Editing an antibody Fv against a bacterial G/U mismatch-specific DNA glycosylase

The starting design was an antibody Fv that lay across loops and helices of a bacterial G/U mismatch-specific DNA glycosylase, a DNA repair enzyme.

Target: MLTDIIANHIEVIFCGINPGLKSSNDGFHFSGRSNRFWKVLHQSGFTPYEIEAVNDISLLDFGYGLTTAVERATSRADELSKEEFEEALKSFTSKIIKYQPKYVAFLGKAAYKAFSKKKEILWGEQPENFCGAKVWVLPNTSGLNRGFTLDSLVTYYKEFYHTVNES

Starting design: VH: EVQLLESGGGLVQPGGSLRLSCAASGFTISEYGMAWVRQAPGKGLEWVSLLRGRNGRTYYADSVKGRFTISRDNSKNTLFLQMNRLRVEDTAVYFCVRGKGAGLKYAALWGRGTLVTVSS VL: DIQMTQSPSTLSASVGDRVTMTCRASQTIYRLLAWYQQKPGKAPKLLIYQASTLHSGIPSRFSGSGSGTEFTLTISSLQPDDVATYYCQQYYYDDTFGLGTKVEIK

Here is the predicted structure of the unmutated complex.
């Protein structure tokens, strides 16, 4: 069972599309060996070391949370229907209103595109807030995302890191 | 070697002000979540204020919001709590605490505490 | 707002006894619970975080368990040095502490 990593006073909530089958079975976020999320967070500066998936809850020590837009686990995110995203929007909205993170970072364009109903989504900072939170859209870290190298992912995530942690 | 040392407590009348200091040694305070936790006589523990590491975003308990200000001076490696318009119910030992990282959800390191007594 | 209830309020036991104390939350806090030890006249000290993870330097006779709404701190063999008040703290929402369990030696 995959539980959100969320609490009050978090700075950023990272929002994946939905759980993968391995993560759902293991009970830890981004536990698939091909997923680069934990390595990207470390190399971009969000965490001072690469967190192991079994210790995903340690993300809170740095003021960051982690959730998914859709709760249903699939082998591929493109298995999710438009209706599933529409139903998930209400639940996700309630989370953001309750926990009031400063930032929401969507991992990939799919969830934010569905939630915002925008035709096109650009990477990076979005012009509109989501329930009071500033919105960023970052590339998905899955090893299946062949459009992005590790270095290019780190470049996008590092820009976000500096935005969040610069005074 | 890693230590937190509070000072600045004392006796003050209601409506008065105090400034608490917490000198940190053995680590760089700007990299960690820092906070004040208080304990009234015979009572439990209460979070008062938190200052996030790095960007310095602050949070306050509703009971002190608008009256207390948390801040830090990175060049002196020191955390502060400015307490204004003090009330009798602010009487407590005030502990300086540090988290494990830039966010602070639980207190990994505690100072010895400094007593604040608000009495007419 | 999440209420934390600790029981018992006072616990007396002999050196060498296995002692347990509980902390209950008014709603699920998942595993987001810490335990602290406070000796008379001293600051609290972190024992356990994430419900069951032992903090660095804490003796292995201390252990924590539980998730959701019910949590237990166990001292496997009580030592004289363990005379203290023990507080739980949830950090899921609004960072609430329990009122403590005072442990005494008979």
């Amino acid at each position: 069972m995959l539980t959100d990593i969320i609490a009050n006073h978090i700075e950023v909530i990272f929002c994946g599309i939905n759980p993968g089958l391995k993560s759902s079975n293991d009970g830890f976020h981004f536990s698939g060996r091909s997923n680069r999320f934990w390595k990207v967070l470390h190399q971009s500066g969000f965490t001072p070391y690469e967190i192991e998936a079994v210790n995903d809850i340690s993300l809170l020590d740095f003021g960051y949370g982690l959730t998914t837009a859709v709760e249903r686990a699939t082998s591929r995110a493109d298995e999710l229907s438009k209706e599933e995203f529409e139903e998930a929007l209400k639940s996700f909205t309630s989370k953001i209103i309750k926990y009031q993170p400063k930032y929401v970072a969507f991992l990939g364009k799919a969830a934010y595109k569905a939630f915002s109903k925008k035709k096109e989504i650009l990477w990076g900072e979005q012009p509109e807030n989501f329930c009071g939170a500033k919105v960023w859209v970052l590339p998905n870290t899955s090893g299946l995302n062949r459009g992005f190298t590790l270095d290019s992912l780190v470049t996008y995530y590092k820009e976000f890191y500096h935005t969040v942690n610069e005074s | 070697e890693v230590q937190l040392l509070e000072s600045g407590g004392g006796l003050v009348q209601p409506g008065g002000s105090l400034r608490l200091s917490c000198a940190a040694s053995g680590f760089t305070i700007s990299e960690y979540g820092m906070a004040w936790v208080r304990q009234a006589p015979g009572k439990g523990l209460e979070w008062v204020s938190l200052l996030r590491g790095r960007n310095g975003r602050t949070y306050y308990a509703d009971s002190v919001k608008g009256r207390f200000t948390i801040s830090r001076d990175n060049s002196k490696n020191t955390l502060f709590l400015q307490m204004n318009r003090l009330r009798v119910e602010d009487t407590a030992v005030y502990f300086c605490v540090r988290g494990k990282g830039a966010g602070l959800k639980y207190a990994a390191l505690w100072g010895r505490g400094t007593l604040v007594t608000v009495s007419s | 707002d999440i209420q934390m209830t600790q029981s018992p309020s006072t616990l007396s036991a002999s050196v060498g006894d296995r002692v347990t104390m509980t902390c209950r939350a008014s709603q699920t806090i998942y595993r987001l619970l810490a335990w602290y030890q406070q000796k008379p006249g001293k600051a609290p000290k972190l024992l356990i975080y994430q419900a069951s993870t032992l903090h660095s330097g804490i003796p292995s006779r201390f252990s924590g368990s539980g998730s959701g709404t019910e949590f237990t701190l166990t001292i496997s063999s009580l030592q004289p040095d363990d005379v203290a008040t023990y507080y739980c703290q949830q950090y899921y929402y609004d960072d609430t502490f329990g009122l403590g369990t005072k442990v005494e030696i008979k």

Nothing was measured at the bench; every structure and every effect on binding was a model's prediction. Numbering runs sequentially along each chain, not by an antibody scheme. Binder residues carry a VH or VL label, and unlabelled residues are the target's.

In CDR-H2, VH Arg52, VH Asn55 and VH Arg57 gathered around the target's Glu11, while VH Arg54 reached Tyr161 and Asn165. CDR-H3 met Asp61 and, through VH Lys105, the backbone of Asn8 and His9. On the light-chain side, CDR-L3 ran along Asn8, Lys98 and Tyr99, and VL Leu32 rested against Ile57 and Leu60.

Round 1. Following VH R57D + VL D94N, the Fv was predicted to bind far more weakly than the starting design, which remained the parent sequence. VH Arg57 had formed a salt bridge with Glu11, and VL Asp94 had hydrogen-bonded to Asn8. The variant could not be placed reliably, so its contacts were unknown. An acid facing Glu11 plausibly turned attraction into repulsion, although the edits were not separated.

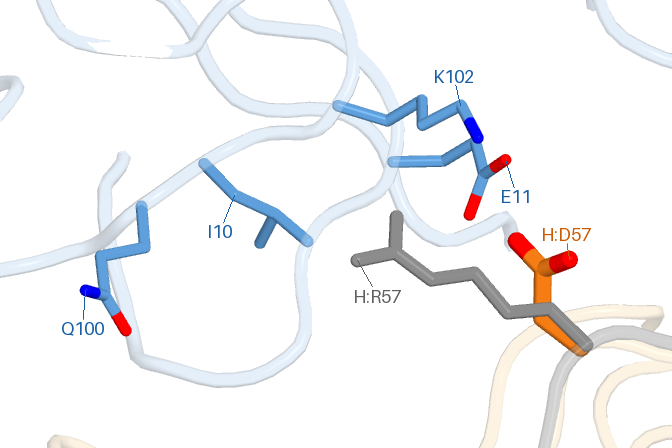
VH R57D laid onto the parent's pose near target Glu11 and Lys102, with the old side chain gray, the new one orange and target residues blue. Here and below, any dashes link polar atoms that lie close in one sampled model; the text goes by what most predictions agree on, which may be fewer bonds.

Round 2. For the VH G103A + VL Y93L variant, predicted binding improved greatly, and it became the parent sequence. VH Ala103 kept the glycine's backbone hydrogen bond to Asp61 and added packing against Phe62, while neighbouring VH Ala102 gained its own backbone bond to Asp61. VL Leu93 still touched Asn8 and Tyr99 but gave up the tyrosine's contacts with Lys98. The added methyl group may have both covered a hydrophobic spot and steadied CDR-H3, but the gain belonged to the pair of edits.

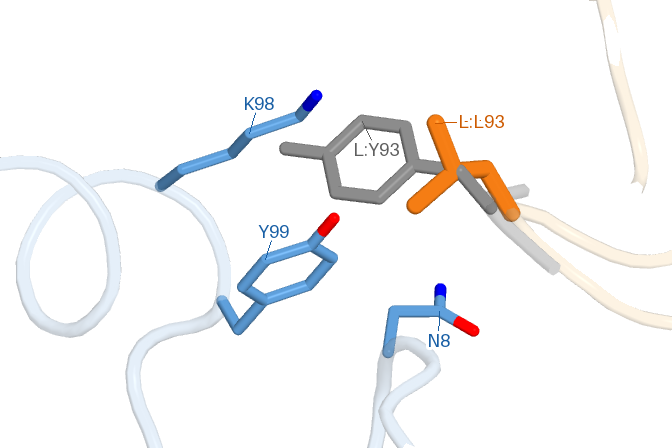
VL Y93L beside target Asn8, Lys98 and Tyr99.

Round 3. Next came VH A102G + VL L93D + VL D94N, and the prediction was much reduced binding. In the parent, VH Ala102 bonded to the Asp61 backbone, VL Leu93 lay against Asn8 and Tyr99, and VL Asp94 only grazed Asn8. No dependable arrangement emerged for the variant. Glycine may have loosened CDR-H3, and a carboxylate would be costly to shield from water where the leucine had sat.

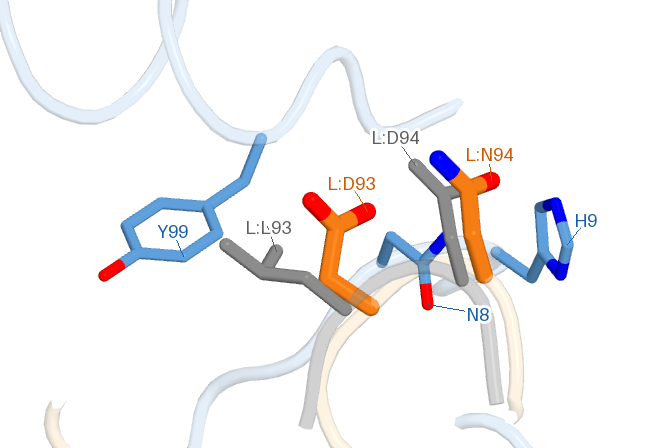
VL L93D + VL D94N overlaid on the parent's pose, with target Asn8, His9 and Tyr99.

Round 4. Basically, VL Y30H + VL H55Q left predicted binding about where it was, and the parent sequence was kept. VL Tyr30 in CDR-L1 had touched Thr3, whereas the smaller histidine found no lasting partner. VL position 55, in CDR-L2, had no stable contact with either side chain. The Thr3 contact therefore seemed to be worth little.

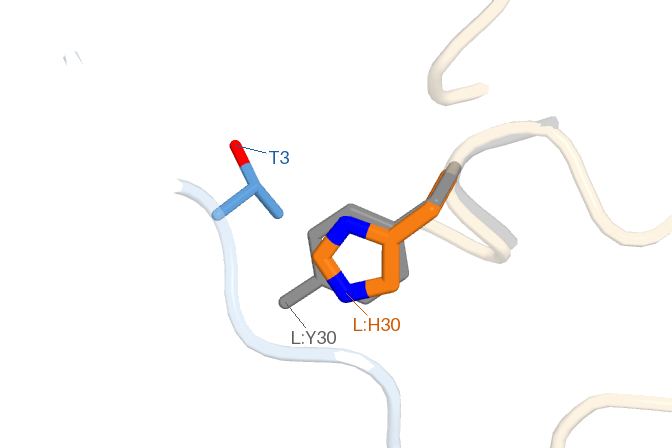
VL Y30H next to target Thr3.

Round 5. After VH R54G + VL L32E + VL Y92I, the Fv was expected to bind much more weakly, and its position on the target became uncertain. Glycine removed the side chain that had bonded to Tyr161 and leaned on Asn165. Glutamate put a charge where leucine had met hydrophobic Ile57 and Leu60, and isoleucine replaced a tyrosine that had packed against Ala7 and hydrogen-bonded to Tyr99. Any of these could have contributed.

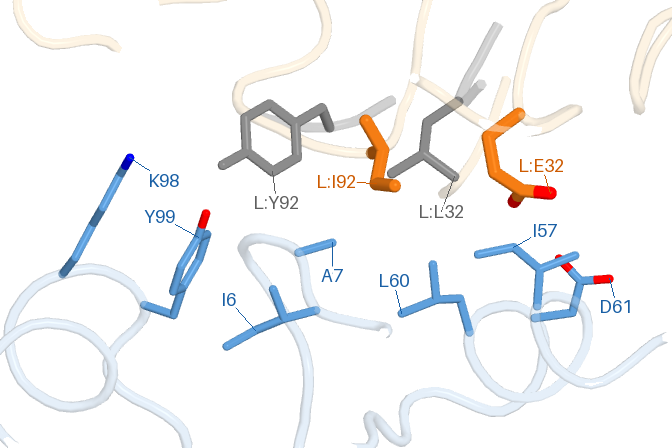
VL Y92I + VL L32E among target Ala7, Ile57, Leu60 and Tyr99.

Round 6. For VH N55S + VH K105L, computed binding deteriorated sharply. VH Asn55 had linked Glu11 with the Val164 backbone, and VH Lys105 had bonded to the Asn8 backbone. With no trustworthy structure of the variant, the explanation rested on chemistry: serine may have been too short to span the same gap, and a leucine side chain cannot donate a hydrogen bond.

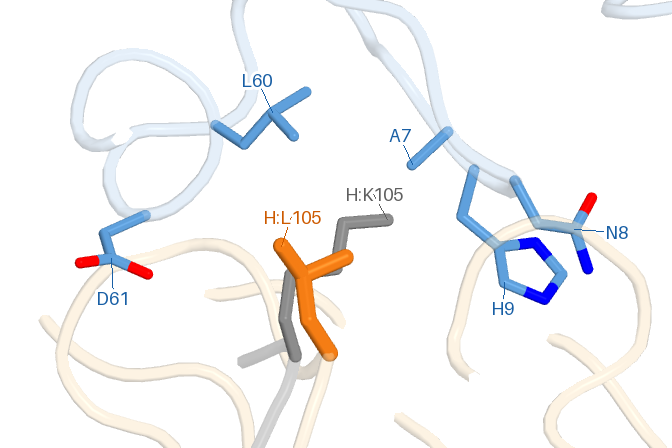
VH K105L near target Asn8, His9, Leu60 and Asp61.

Round 7. This round tried VH R52K + VH N55T + VL D94A, and the predicted call was a large loss of binding. VH Arg52 had paired with Glu11 while bonding to Tyr64, Asn165 and the Phe62 backbone. Lysine kept the charge but lacked the broad guanidinium group that probably made this network possible. Threonine also altered the link from Glu11 to Val164, whereas VL Asp94 had little contact to lose. The new contacts could not be assigned.

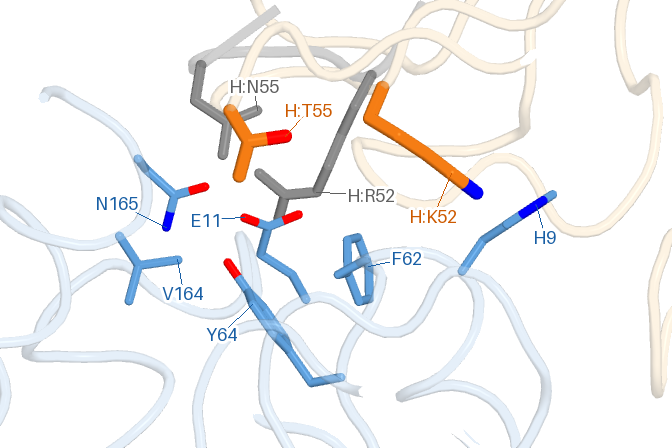
VH R52K + VH N55T superimposed on the parent's pose, with target Glu11, Phe62, Tyr64, Val164 and Asn165.

Round 8. Together, VH Y59F + VH G101S + VL L32V pushed predicted binding far downward and left no clear binding mode. VH Tyr59 had rested on His9, VH Gly101 had brushed Asp61 and Phe62, and VL Leu32 had covered Ile57 and Leu60. Valine may have fallen short, or serine may have disturbed the CDR-H3 turn, but the old contacts did not explain so large a loss from such modest edits.

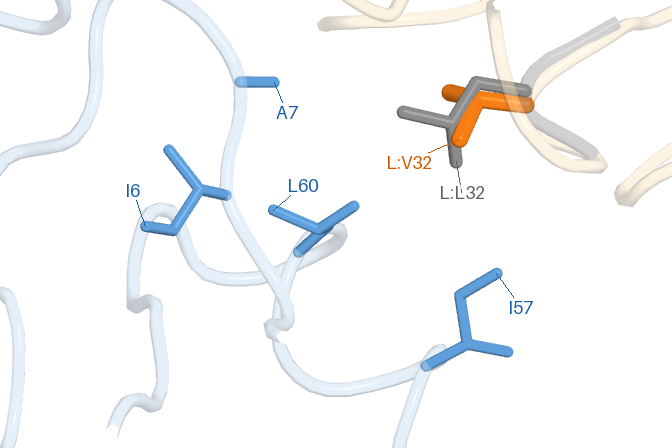
VL L32V placed on the parent's pose near target Ala7, Ile57 and Leu60.

Round 9. Following VH R57L + VH Y59N + VL Y92D, modelled binding was far weaker, and the Fv could not be positioned with confidence. Leucine could not reproduce the Glu11 salt bridge, and asparagine removed the ring that had lain against His9. Aspartate replaced a tyrosine touching Ala7 and Tyr99. With both chains altered, the loss could not be traced to a single edit.

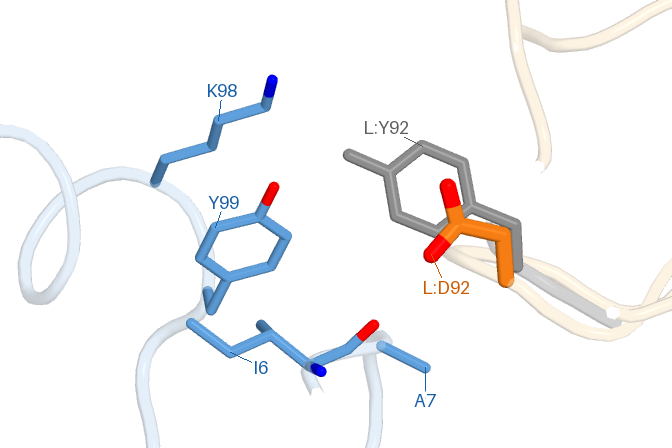
VL Y92D laid onto the parent's pose beside target Ile6, Ala7, Lys98 and Tyr99.

Round 10. For the VH L104V + VH K105N + VL Y92D variant, predicted binding improved, making it the new parent sequence. VH Asn105 preserved the bond to the Asn8 backbone without lysine's charge, and VH position 104 made no persistent contact before or after. VL Asp92 let go of Ala7 but kept its backbone bond to Asn8 and its bonding and packing with Tyr99. Nearby, VL Tyr91 gained a backbone bond to Asn8, VH Ala103 settled against Asp61, and VL Leu32 traded Ile57 and Leu60 for Ala7. A closer fit along the Asn8 loop may explain the gain. Since VL Y92D was accommodated here, the CDR-H2 edits became the likelier cause of the loss in round 9.

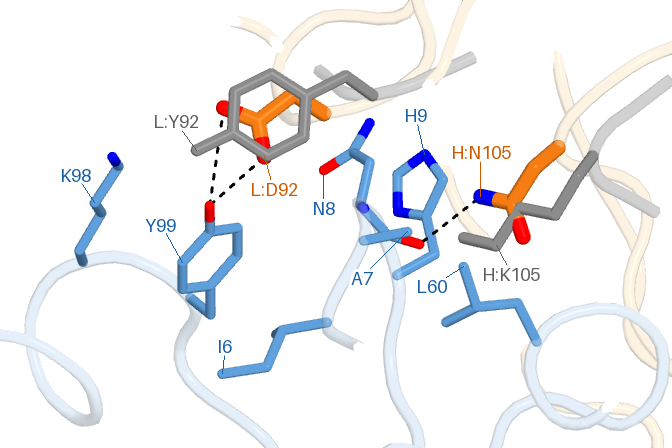
VL Y92D + VH K105N around target Ala7, Asn8, His9 and Tyr99.

Round 11. Next was VH R57H + VH N105K + VL L32F, which was predicted to reduce binding heavily. VH His57 offered Glu11 a hydrogen bond in place of the salt bridge. VH Lys105 bonded to the backbone of Asn8 and His9, and VL Phe32 reached Ile57 and Leu60 instead of Ala7. Meanwhile, VL Tyr91 and VL Asp95 lost their bonds to Asn8. The new contacts apparently did not repay the missing ion pair and the looser CDR-L3.

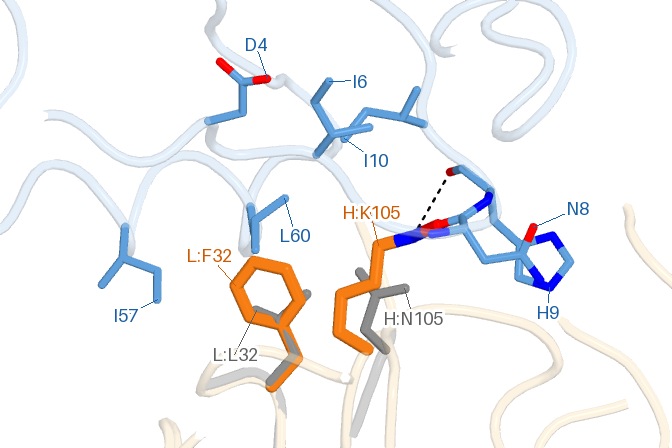
VH N105K + VL L32F with target Asn8, His9, Ile57 and Leu60.

Round 12. In short, VH Y59F + VH N105G + VL D95E drove computed binding steeply down. VH Phe59 still lay on His9, but VH Gly105 lost the bond to Asn8, and the longer VL Glu95 held only His9 where aspartate had also held Asn8. The VL Tyr91 bond to Asn8 disappeared too, as did the packing of VH Ala103 against Phe62. VH Arg52 gained a salt bridge with Glu11, but the losses around Asn8 probably outweighed it.

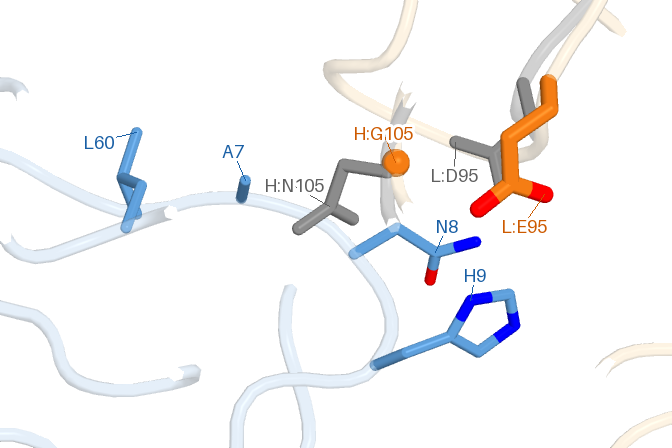
VL D95E + VH N105G near target Ala7, Asn8 and His9.

Round 13. With VH R52F + VH N55T, the Fv was predicted to bind more weakly. VH Phe52 packed against His9 and Glu11, but its ring could not supply arginine's hydrogen bonds to Phe62, Tyr64 and Asn165. VH Thr55 retained the Glu11 bond while losing Val164 and Asn165. Packing seemed a poor substitute for hydrogen bonding on this polar patch.

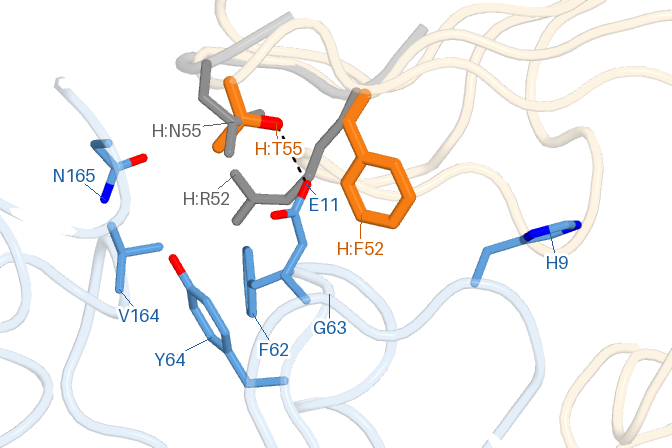
VH R52F + VH N55T among target His9, Glu11, Tyr64, Val164 and Asn165.

Round 14. For VH R52N + VL D94S, modelled binding deteriorated. VH Asn52 was polar but apparently too short for the arginine's network, and it only skimmed Glu11. VL Ser94 was as marginal at Asn8 as the aspartate had been. VH Arg57 took over the Val164 backbone bond from VH Asn55, and VH Tyr59 bonded to Glu11, but these adjustments seemed insufficient.

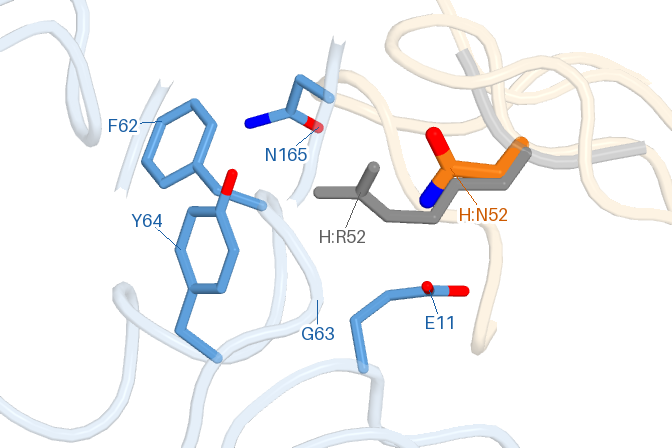
VH R52N facing target Glu11, Phe62, Tyr64 and Asn165.

Round 15. Then came VH R52L + VL Y91M, for which the prediction was a large drop in binding. VL Met91 kept the bond to Asn8, which ran through the backbone. VH Leu52 touched Glu11 but made none of arginine's hydrogen bonds. VH Asn55 also released Val164, and VH Ala103 no longer packed against Asp61 or Phe62, suggesting that the disturbance extended into CDR-H3.

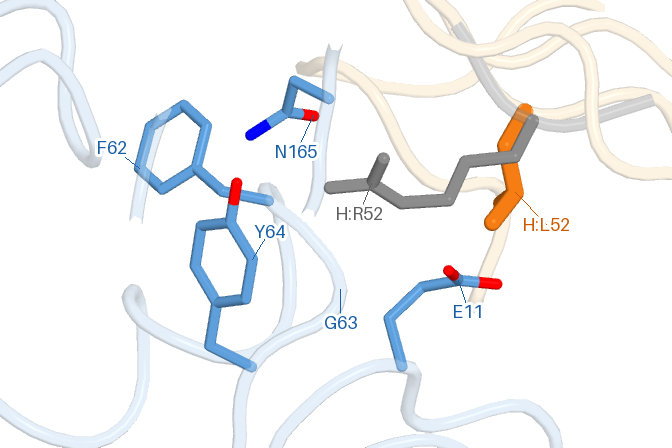
VH R52L beside target Glu11, Phe62, Tyr64 and Asn165.

Round 16. Overall, VH R52V + VH A102K + VL Q50W moved predicted binding downward, so the parent sequence stood. VH Lys102 kept the backbone bond to Asp61 and added packing against Phe62, and VL Trp50 in CDR-L2 spread from Ile57 onto Ser58. However, VH Val52 made no sustained contact, and VH Asn55 lost its Glu11 bond. The added packing probably could not cover the loss of the CDR-H2 network.

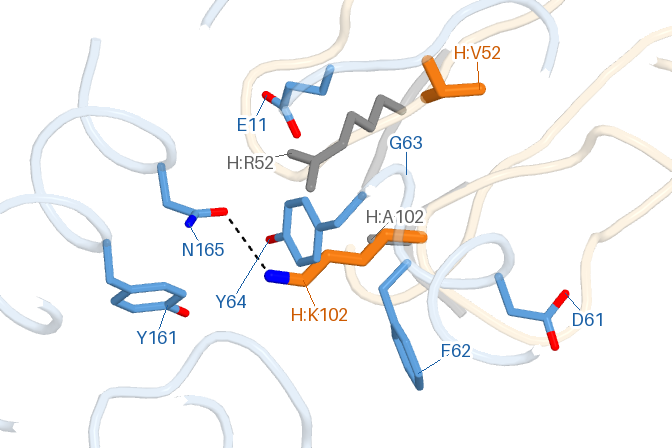
VH A102K + VH R52V with target Glu11, Asp61, Phe62, Tyr64 and Asn165.

The best design was the one from round 10, carrying VH G103A + VH L104V + VH K105N + VL Y92D + VL Y93L. It was predicted to bind far better than the start, with a confidently modelled interface.

Final design: VH: EVQLLESGGGLVQPGGSLRLSCAASGFTISEYGMAWVRQAPGKGLEWVSLLRGRNGRTYYADSVKGRFTISRDNSKNTLFLQMNRLRVEDTAVYFCVRGKGAAVNYAALWGRGTLVTVSS VL: DIQMTQSPSTLSASVGDRVTMTCRASQTIYRLLAWYQQKPGKAPKLLIYQASTLHSGIPSRFSGSGSGTEFTLTISSLQPDDVATYYCQQYDLDDTFGLGTKVEIK

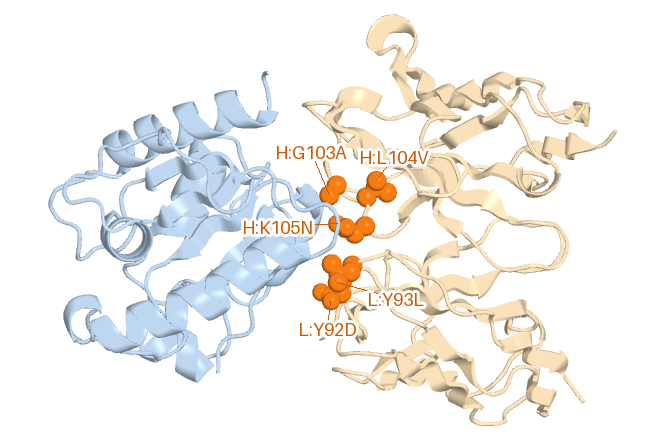
The whole final complex, with the target pale blue, the binder pale orange and the side chains that differ from the start as orange spheres.

Around the target's Glu11, the predictions favored long, positively charged hydrogen-bond donors: VH Arg52 to reach Tyr64, Asn165 and the Phe62 backbone, and VH Arg57 to form the salt bridge. VH Arg54, VH Asn55 and the ring of VH Tyr59 supported them. At Asp61 and Phe62, they favored a close CDR-H3 backbone with small alanines at VH 102 and 103, flanked by VH Lys100 and VH Tyr106. Along Asn8 and His9, they favored short polar side chains, VH Asn105 and VL Asp95, together with CDR-L3 backbone bonds, while VL Asp92 and VL Leu93 met Tyr99 and VL Leu32 touched Ala7.

Every variant that replaced VH Arg52, VH Asn55, VH Arg57, VH Tyr59 or VL Leu32 had weaker predicted binding, although none of those edits was tested alone. On that evidence, the changes to avoid were shortening or neutralizing the arginines near Glu11, giving up hydrogen bonds to Asn8, and relying on extra hydrophobic bulk near Ile57 to make up for either.